# Mutating a minibinder against a nitrite reductase small subunit

The target is the small subunit of an NADH-dependent nitrite reductase from Actinomycetes, possibly just one domain of it. The site of interest consists mostly of loops, with a short stretch of strand alongside.

Target sequence: MTAVLNATPDTTSGTASPTDLASSRAADPTWVAVCAATDLLPERPVAALVGAQQVAIVRTHDGQLHAVGNRDPFSGAYVLSRGIVGSVGEVPVLISPMFKQAFDLRTGQCLETSGVAVPTYAVRCDGGVVSIALGDRS

The starting design, a 67-residue minibinder: SNLNEISQEEFFRMKRQFIKENPHLKGMSEKEIRERVRKFIDERGPGGVFEIHIEALFQTIYEEVFN

Backbone model:
């Protein structure tokens, strides 16, 4: 399932008074709504387009939400959302369907190959809506 | 043992060979390219290749050729 969302730039007028500017720089990331919480079955990843990034979203069996880049760095294919969710010890992993490498869902690190990682993204669920922050949270 | 899988080495070898044998991909539709990839894997690949491998090969060929 692919969700396409549009982040609209702020078009606020530039005539605001210089002394009463509540123009706080948004230090917080831009959150993009991607799906309903009910769209995420435990251990069944889905893909979503978040800005320019294709992201794999995972609900683990314990209910935790994770988001990682969907690109498998060993093949170059965008297929991690079609992988298998599991664990190695206490580490929750997403196993690529291509060559079976496992990626730590919390850090993005490949367990088998040092120096290889996928990006991770902040994810939240508010009011039944799952949102992902734009930008890699490495 | 020899599993119903494609190795990383075989995957990239097949990708390179496909591109070499099909020099005019930019003139084909995505559907035509996908069908040619499927036929190539059926004829030249190891047995037991899954649909995900066909799609991955298509995606990576498409990206390399049209990027």
């Amino acid at each position: 399932m692919t969700a396409v969302l549009n982040a609209t730039p702020d078009t606020t007028s530039g005539t605001a008074s210089p002394t009463d500017l509540a123009s706080s720089r948004a230090a917080d990331p831009t959150w993009v709504a991607v799906c309903a919480a009910t769209d995420l079955l435990p251990e069944r990843p889905v893909a979503a387009l978040v800005g320019a990034q294709q992201v794999a979203i995972v609900r683990t069996h314990d209910g935790q939400l994770h988001a990682v880049g969907n690109r498998d760095p060993f093949s170059g294919a965008y297929v991690l959302s079609r992988g298998i969710v599991g664990s190695v010890g206490e580490v929750p992993v997403l196993i690529s369907p291509m060559f079976k490498q496992a990626f730590d869902l919390r850090t993005g690190q490949c367990l088998e190959t040092s120096g290889v990682a996928v990006p991770t993204y902040a994810v939240r669920c508010d009011g039944g809506v799952v949102s992902i922050a734009l930008g890699d949270r490495s | 043992s020899n599993l119903n899988e494609i190795s990383q080495e075989e995957f990239f070898r097949m990708k390179r060979q496909f591109i070499k044998e099909n020099p005019h991909l930019k003139g084909m539709s995505e559907k035509e390219i996908r069908e040619r990839v499927r036929k190539f894997i059926d004829e030249r690949g190891p047995g037991g290749v899954f649909e995900i491998h066909i799609e991955a090969l298509f995606q990576t060929i498409y990206e390399e050729v049209f990027n």

On the target, the site takes in loop residues F74 to V79, R82 and P97 to F99, plus strand residues K100 and Q101. The binder's first helix presents Q8, F11 and F12 to target F74, S75, M98 and F99. Its third helix lays I52, H53, A56, Q59 and T60 across target G76 to V79, R82, P97 and M98.

Each variant is compared with its parent, the best design so far. All the structures here, and every gain, loss or lack of change, are computed rather than measured.

## F12A and Q59I

Binder F12 rests against target F74 and S75, while binder Q59 hydrogen-bonds to the backbone of target Y78. Changing them to alanine and isoleucine gives a much poorer predicted binder, with no reliable placement on the target. Alanine lacks the ring and isoleucine's side chain cannot hydrogen-bond, so either loss could be responsible.

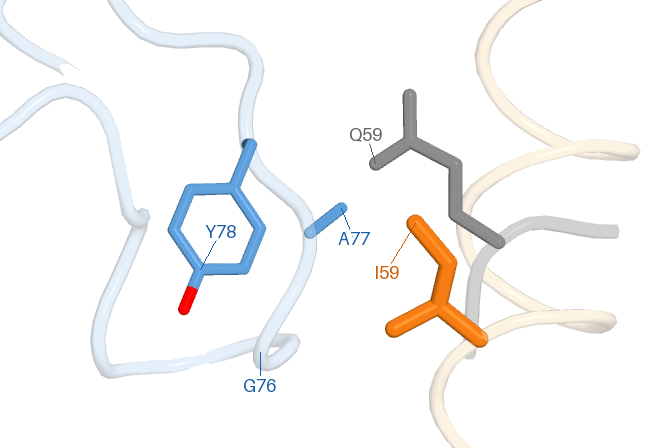
Q59I beside target G76, A77 and Y78, with the old side chain in gray, the new one in orange and target residues in blue. Here and below, any dashes link polar atoms that lie close in one sampled model; the discussion ignores those that don't recur across predictions.

## A56G

The methyl group of binder A56, in the third helix, touches target M98. Removing it is predicted to be strongly deleterious, and the binder's position becomes uncertain. Glycine probably costs both a small hydrophobic contact and some helix stability, since its flexible backbone has more freedom to lose on folding.

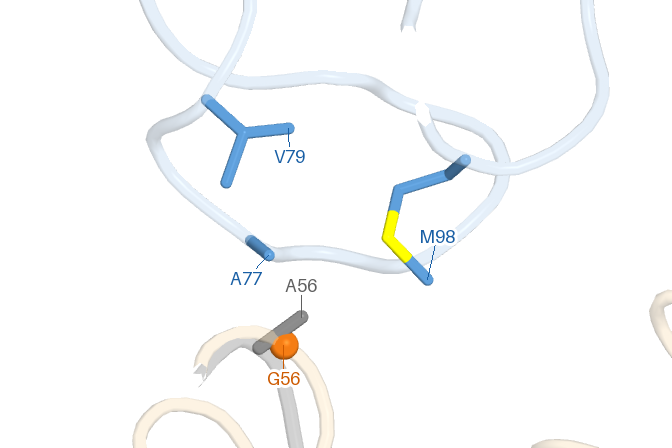
A56G, laid onto the parent's pose, with target A77, V79 and M98.

## A56V

Valine adds two methyl groups to the same alanine facing target M98. This variant is also a much poorer predicted binder, and no dependable complex emerges. Together with the glycine result, that suggests a snug space suited to alanine. Valine also branches close to the backbone, which helices tend to disfavor.

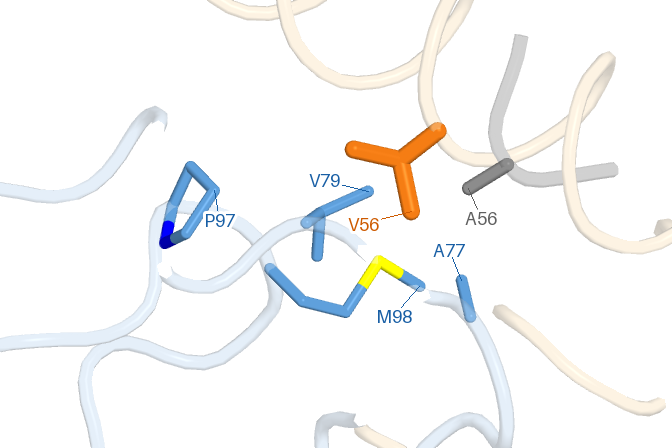
A56V with target A77, V79, P97 and M98.

## Q8Y and H53Q

Binder Q8 hydrogen-bonds to the backbone of target F74 and lies against F99, and binder H53 contacts target M98. Substituting tyrosine and glutamine, respectively, is predicted to be deleterious. The resulting arrangement is too uncertain to read contacts from. Extra bulk at position 8 and the missing ring at 53 are both plausible causes.

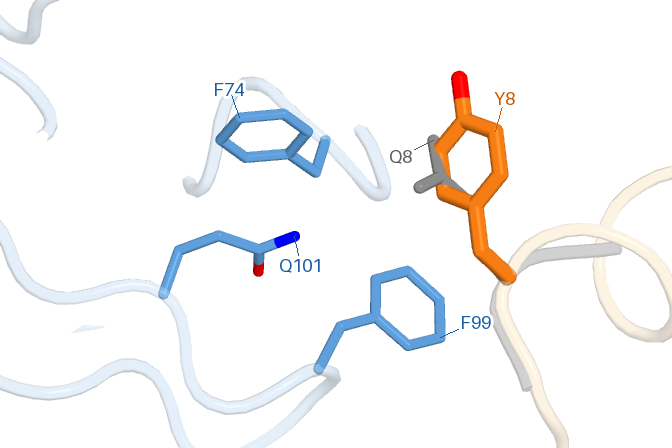
Q8Y with target F74, F99 and Q101.

## E5G and Q59S

Glycine replaces binder E5, a loop residue that grazes target K100, and serine replaces Q59, the partner of the target's Y78 backbone. The pair makes a poorer predicted binder with no well-defined docking position. Serine may be too short for the hydrogen bond, while glycine removes a negative charge near a lysine.

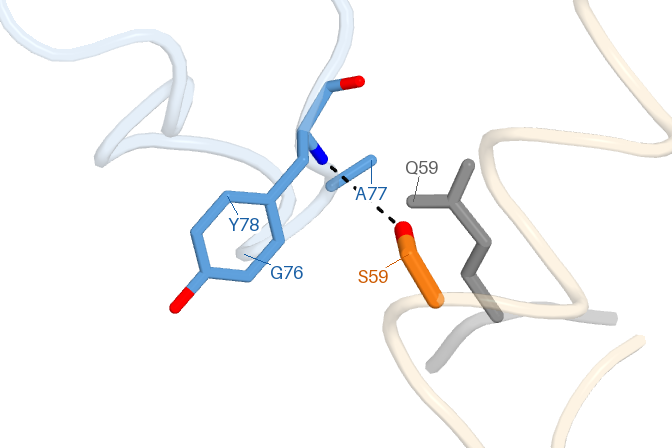
Q59S with target G76, A77 and Y78.

## S7D and Q8Y

Binder S7, in light contact with target F99, becomes aspartate, and Q8, which meets target F74 and F99, again becomes tyrosine. This combination is predicted to be strongly deleterious, leaving the binding mode unresolved. Tyrosine may fit badly at position 8, although both variants containing it carry a second mutation that could share the blame.

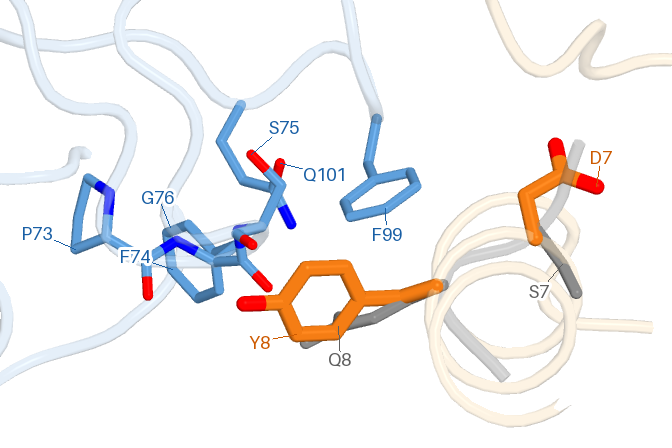
Q8Y and S7D, laid onto the parent's pose, with target P73 to G76, F99 and Q101.

## Q8E

Glutamate keeps the shape of binder Q8 but puts a carboxylate in place of the amide that bonds to the target's F74 backbone. The mutation is predicted to be neutral, and the parent stays as it is.

E8 still lies against target F99, but the hydrogen bond is gone, as is the contact between binder I52 and target P97. That bond appears dispensable, at least when a similarly shaped side chain still covers F99.

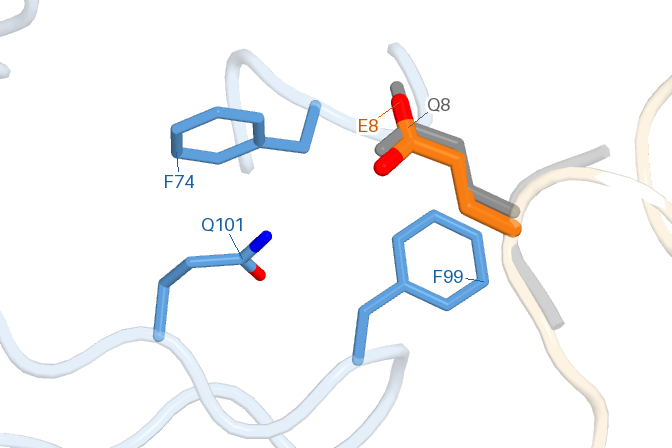
Q8E with target F74, F99 and Q101.

## H53Y

Binder H53 sits against target M98, and tyrosine puts a larger, hydroxyl-tipped ring in its place. The variant is a much better predicted binder and becomes the parent.

Y53 keeps the contact with M98 and adds a hydrogen bond to that residue's backbone. Loops often leave backbone groups available to a partner, and tyrosine probably has the length to reach one while its ring stays on the methionine.

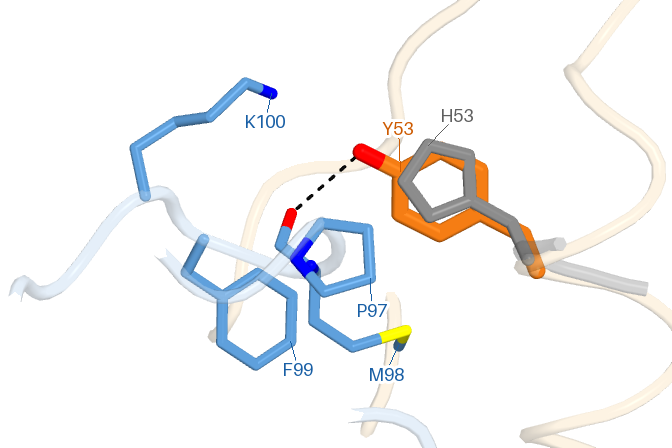
H53Y with target P97, M98, F99 and K100.

## I6K and Y53I

Binder I6, a loop residue brushing target M98 and F99, becomes lysine, while Y53, with its packing and hydrogen bond to M98, becomes isoleucine. Together they are predicted to be strongly deleterious, and the binder cannot be placed with confidence. Isoleucine offers neither ring nor hydroxyl, and lysine brings a charge near hydrophobic residues. Either could matter.

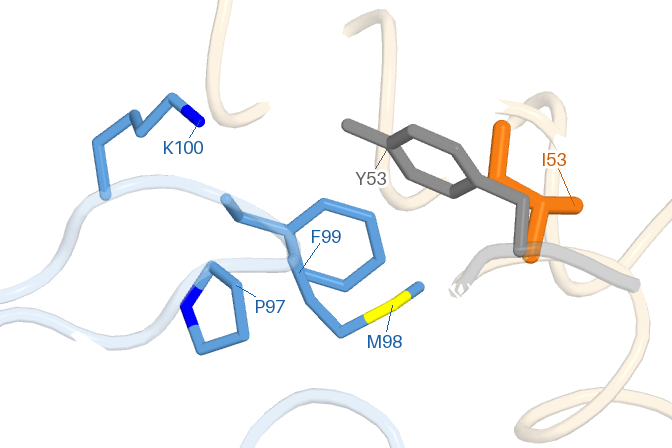
Y53I with target P97, M98, F99 and K100.

## Y53A

Here binder Y53 alone is cut back to alanine, removing the ring and hydroxyl that engage target M98. The result is a much poorer predicted binder. A53 hardly reaches M98, and the losses spread: binder E5 gives up the salt bridge it makes with target K100 in the parent, and binder F12 leaves target F74. Tyrosine seems to help seat the wider interface.

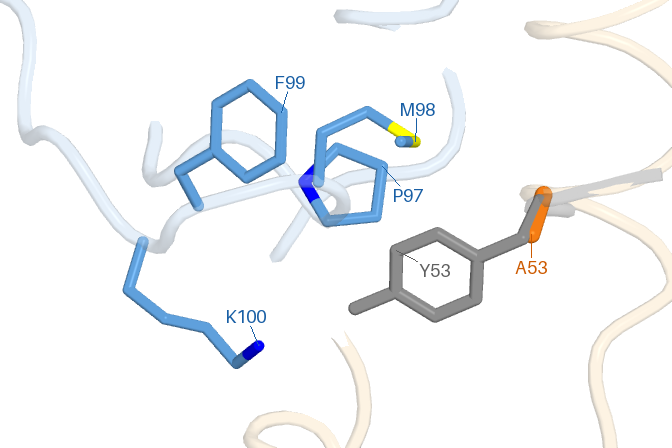
Y53A with target P97, M98, F99 and K100.

## F12L

Leucine keeps binder position 12 hydrophobic but removes the aromatic ring lying against target F74 and S75. The swap is predicted to be strongly deleterious. L12 makes no lasting contact with the target, and binder Y53 loses its hydrogen bond to target M98. Hydrophobicity alone looks insufficient here, and the flat shape of a ring may be what counts.

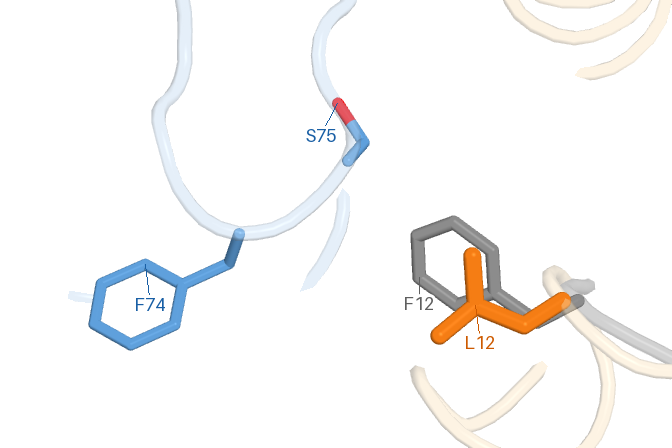
F12L with target F74 and S75.

## I52E

Binder I52 nestles against target V79, R82 and P97. With glutamate in its place, the design is a much poorer predicted binder and has no clear position on the target. A carboxylate could in principle pair with R82, but it would also sit next to a valine and a proline. The cost of drawing a charge out of water onto that nonpolar patch probably outweighs any attraction to the arginine.

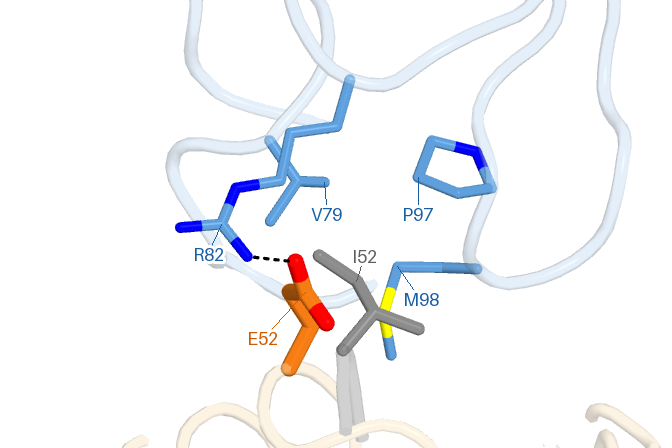
I52E with target V79, R82, P97 and M98.

## A56I and E63D

Isoleucine replaces binder A56, which touches target M98, and aspartate replaces binder E63, which only just reaches target G76 and Y78. The two mutations are predicted to be strongly deleterious together, and the modelled complex is unreliable. Crowding at position 56 would agree with the valine result, though the shorter acid at 63 may contribute too.

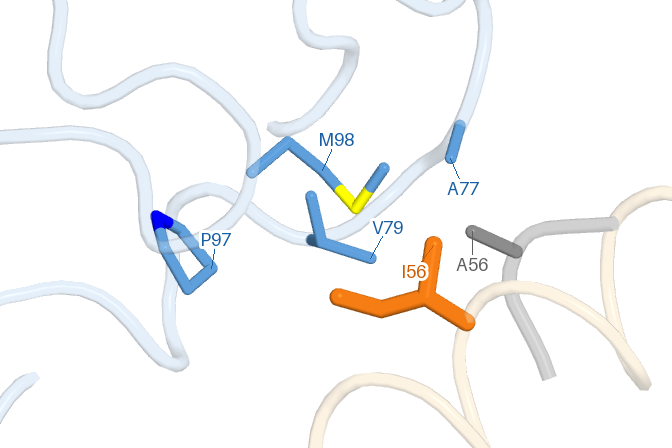
A56I with target A77, V79, P97 and M98.

## F12H

Binder F12 lies against target F74 and S75, and histidine gives it a smaller, polar ring. This is predicted to be beneficial, so H12 joins Y53 in the parent.

H12 stays against S75 and hydrogen-bonds to the F74 backbone. Binder Q8, meanwhile, moves its own hydrogen bond from that backbone to target Q101. Histidine likely suits this loop because it combines a flat packing surface with a nitrogen that can pair with the main chain.

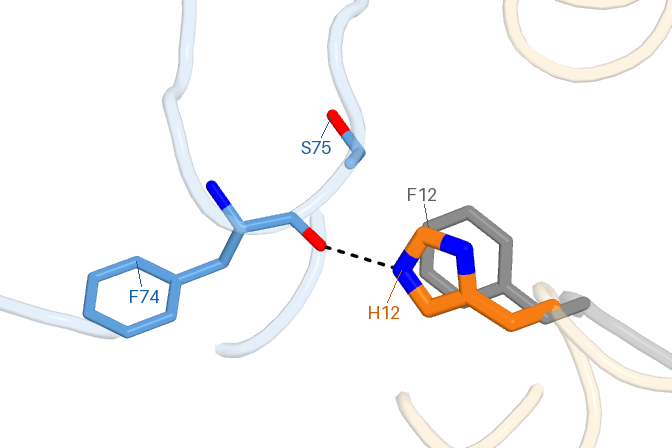
F12H with target F74 and S75.

## H12Q

Binder H12, touching target S75 and bonded to the F74 backbone, now becomes glutamine, which is also polar but has no ring. This gives a much poorer predicted binder. Q12 only skims F74 and S75, and binder Q8 switches back from target Q101 to the F74 backbone. Read alongside leucine, this suggests that polarity helps here when a rigid ring holds it in place.

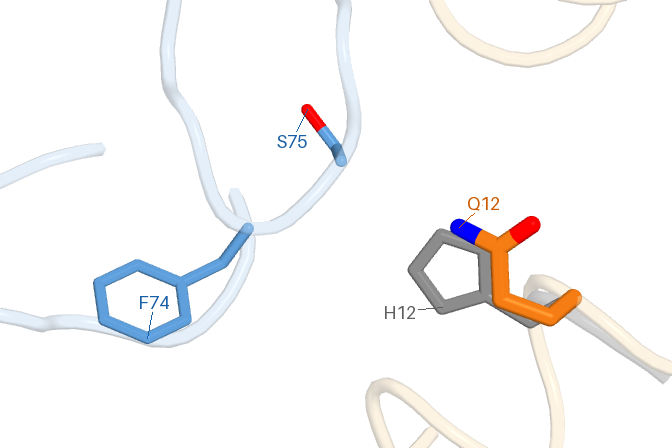
H12Q with target F74 and S75.

## N4A and T60V

Binder N4, a loop residue with no regular partner on the target, becomes alanine. Binder T60, which rests on target G76 and A77, becomes valine. The variant is a better predicted binder, and both mutations pass into the parent.

A4 stays clear of the target, and V60 touches the same residues as threonine did, so the contacts alone do not explain the gain. Valine has a methyl where threonine has a hydroxyl, which may suit the small, nonpolar glycine and alanine opposite. Neither mutation is tested alone, however, so the credit stays with the pair.

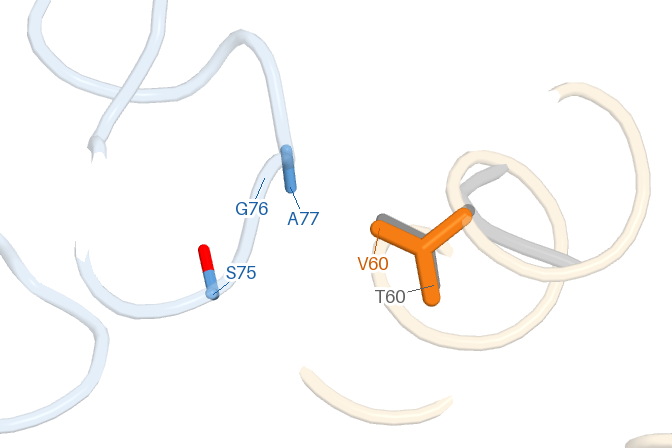
T60V with target S75, G76 and A77.

## S7Q and E63D

In this parent, binder S7 grazes target F99 and binder E63 grazes target G76. Lengthening the first to glutamine and shortening the second to aspartate is predicted to be strongly deleterious.

Q7 settles against F99, while D63 falls out of regular contact with the target. Elsewhere, binder E5 loses its salt bridge to target K100, and binder Y53 loses both its packing and its hydrogen bond to target M98. One or both mutations may shift how the binder sits, at a cost the added contact cannot repay.

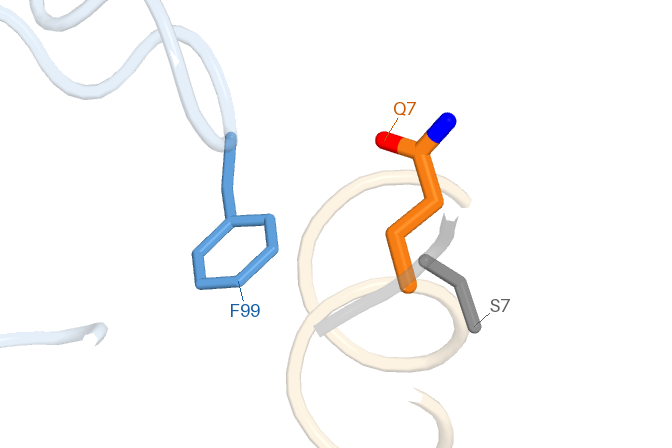
S7Q with target F99.

## I19L

Binder I19 belongs to the first helix and has no consistent contact with the target. Exchanging it for its isomer leucine is predicted to be neutral, and the parent keeps isoleucine. L19 does not engage the target either, which fits a conservative change away from the interface.

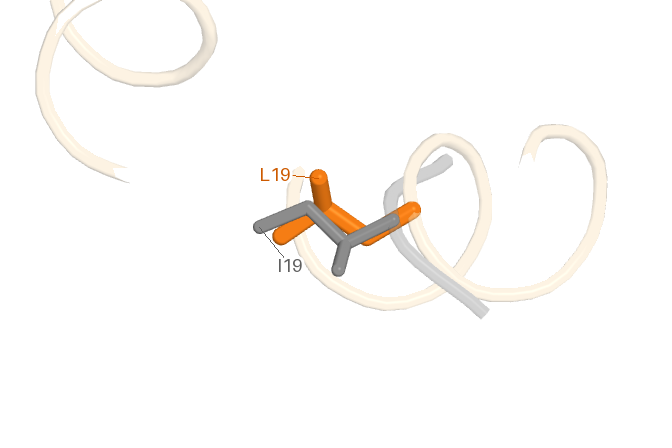
I19L, with no target residue near enough to be drawn.

## I52Q and V60L

Glutamine takes the place of binder I52, which now contacts target V79 and R82, and leucine takes the place of binder V60, opposite target G76 and A77. The outcome is a much poorer predicted binder whose placement is in doubt. A polar group at 52 may be unwelcome, as glutamate appears to be, or leucine may be too large for the close approach at 60.

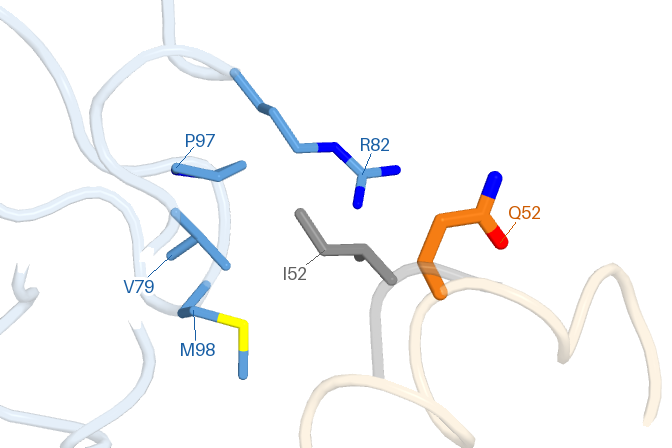
I52Q, laid onto the parent's pose, with target V79, R82, P97 and M98.

## The final design

The best design in the series carries N4A, F12H, H53Y and T60V. It is a much better predicted binder than the starting design, and its interface is modelled with confidence.

Final sequence: SNLAEISQEEFHRMKRQFIKENPHLKGMSEKEIRERVRKFIDERGPGGVFEIYIEALFQVIYEEVFN

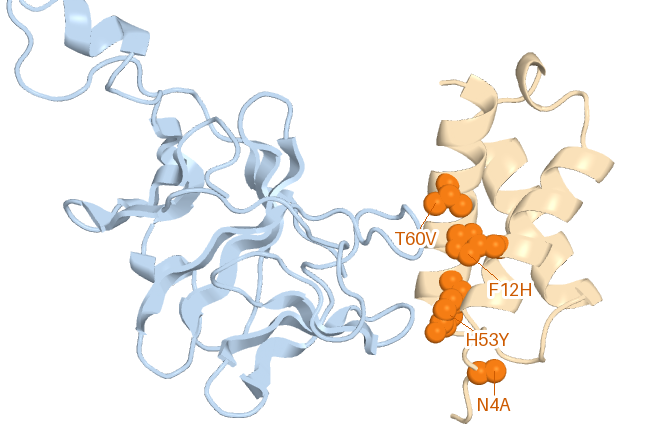
The whole final complex, with the target in pale blue, the binder in pale orange and the side chains that differ from the start as orange spheres.

## What the predictions favor at this site

The predictions favor side chains that lie against the target's loops and hydrogen-bond to their backbone. Tyrosine at binder position 53 does both at target M98, and histidine at 12 covers target S75 while bonding to F74. Every variant that removes the ring from either position is a poorer predicted binder. Binder Q59 supplies another backbone bond, to target Y78, and looks worth keeping, although it is only ever changed alongside another residue.

Along the third helix, the preference is for nonpolar side chains of a fitting size: isoleucine at 52 against target V79 and R82, and alanine at 56 against target M98. Valine at 60, over target G76 and A77, is favored in combination with N4A.

In the first helix, binder F11 spans target S75, M98 and F99, though no variant tests it. Binder Q8 rests against target F74 and F99, and glutamate does about as well there in the starting design. Salt bridges from binder E5 to target K100 and from binder E55 to target R82 complete the final modelled interface.

The predictions argue against a charge like glutamate's at 52, glycine or a branched side chain at 56, and ringless replacements at 12 and 53. Tyrosine at 8 and aspartate at 63 also look best avoided, though that evidence comes only from paired mutations.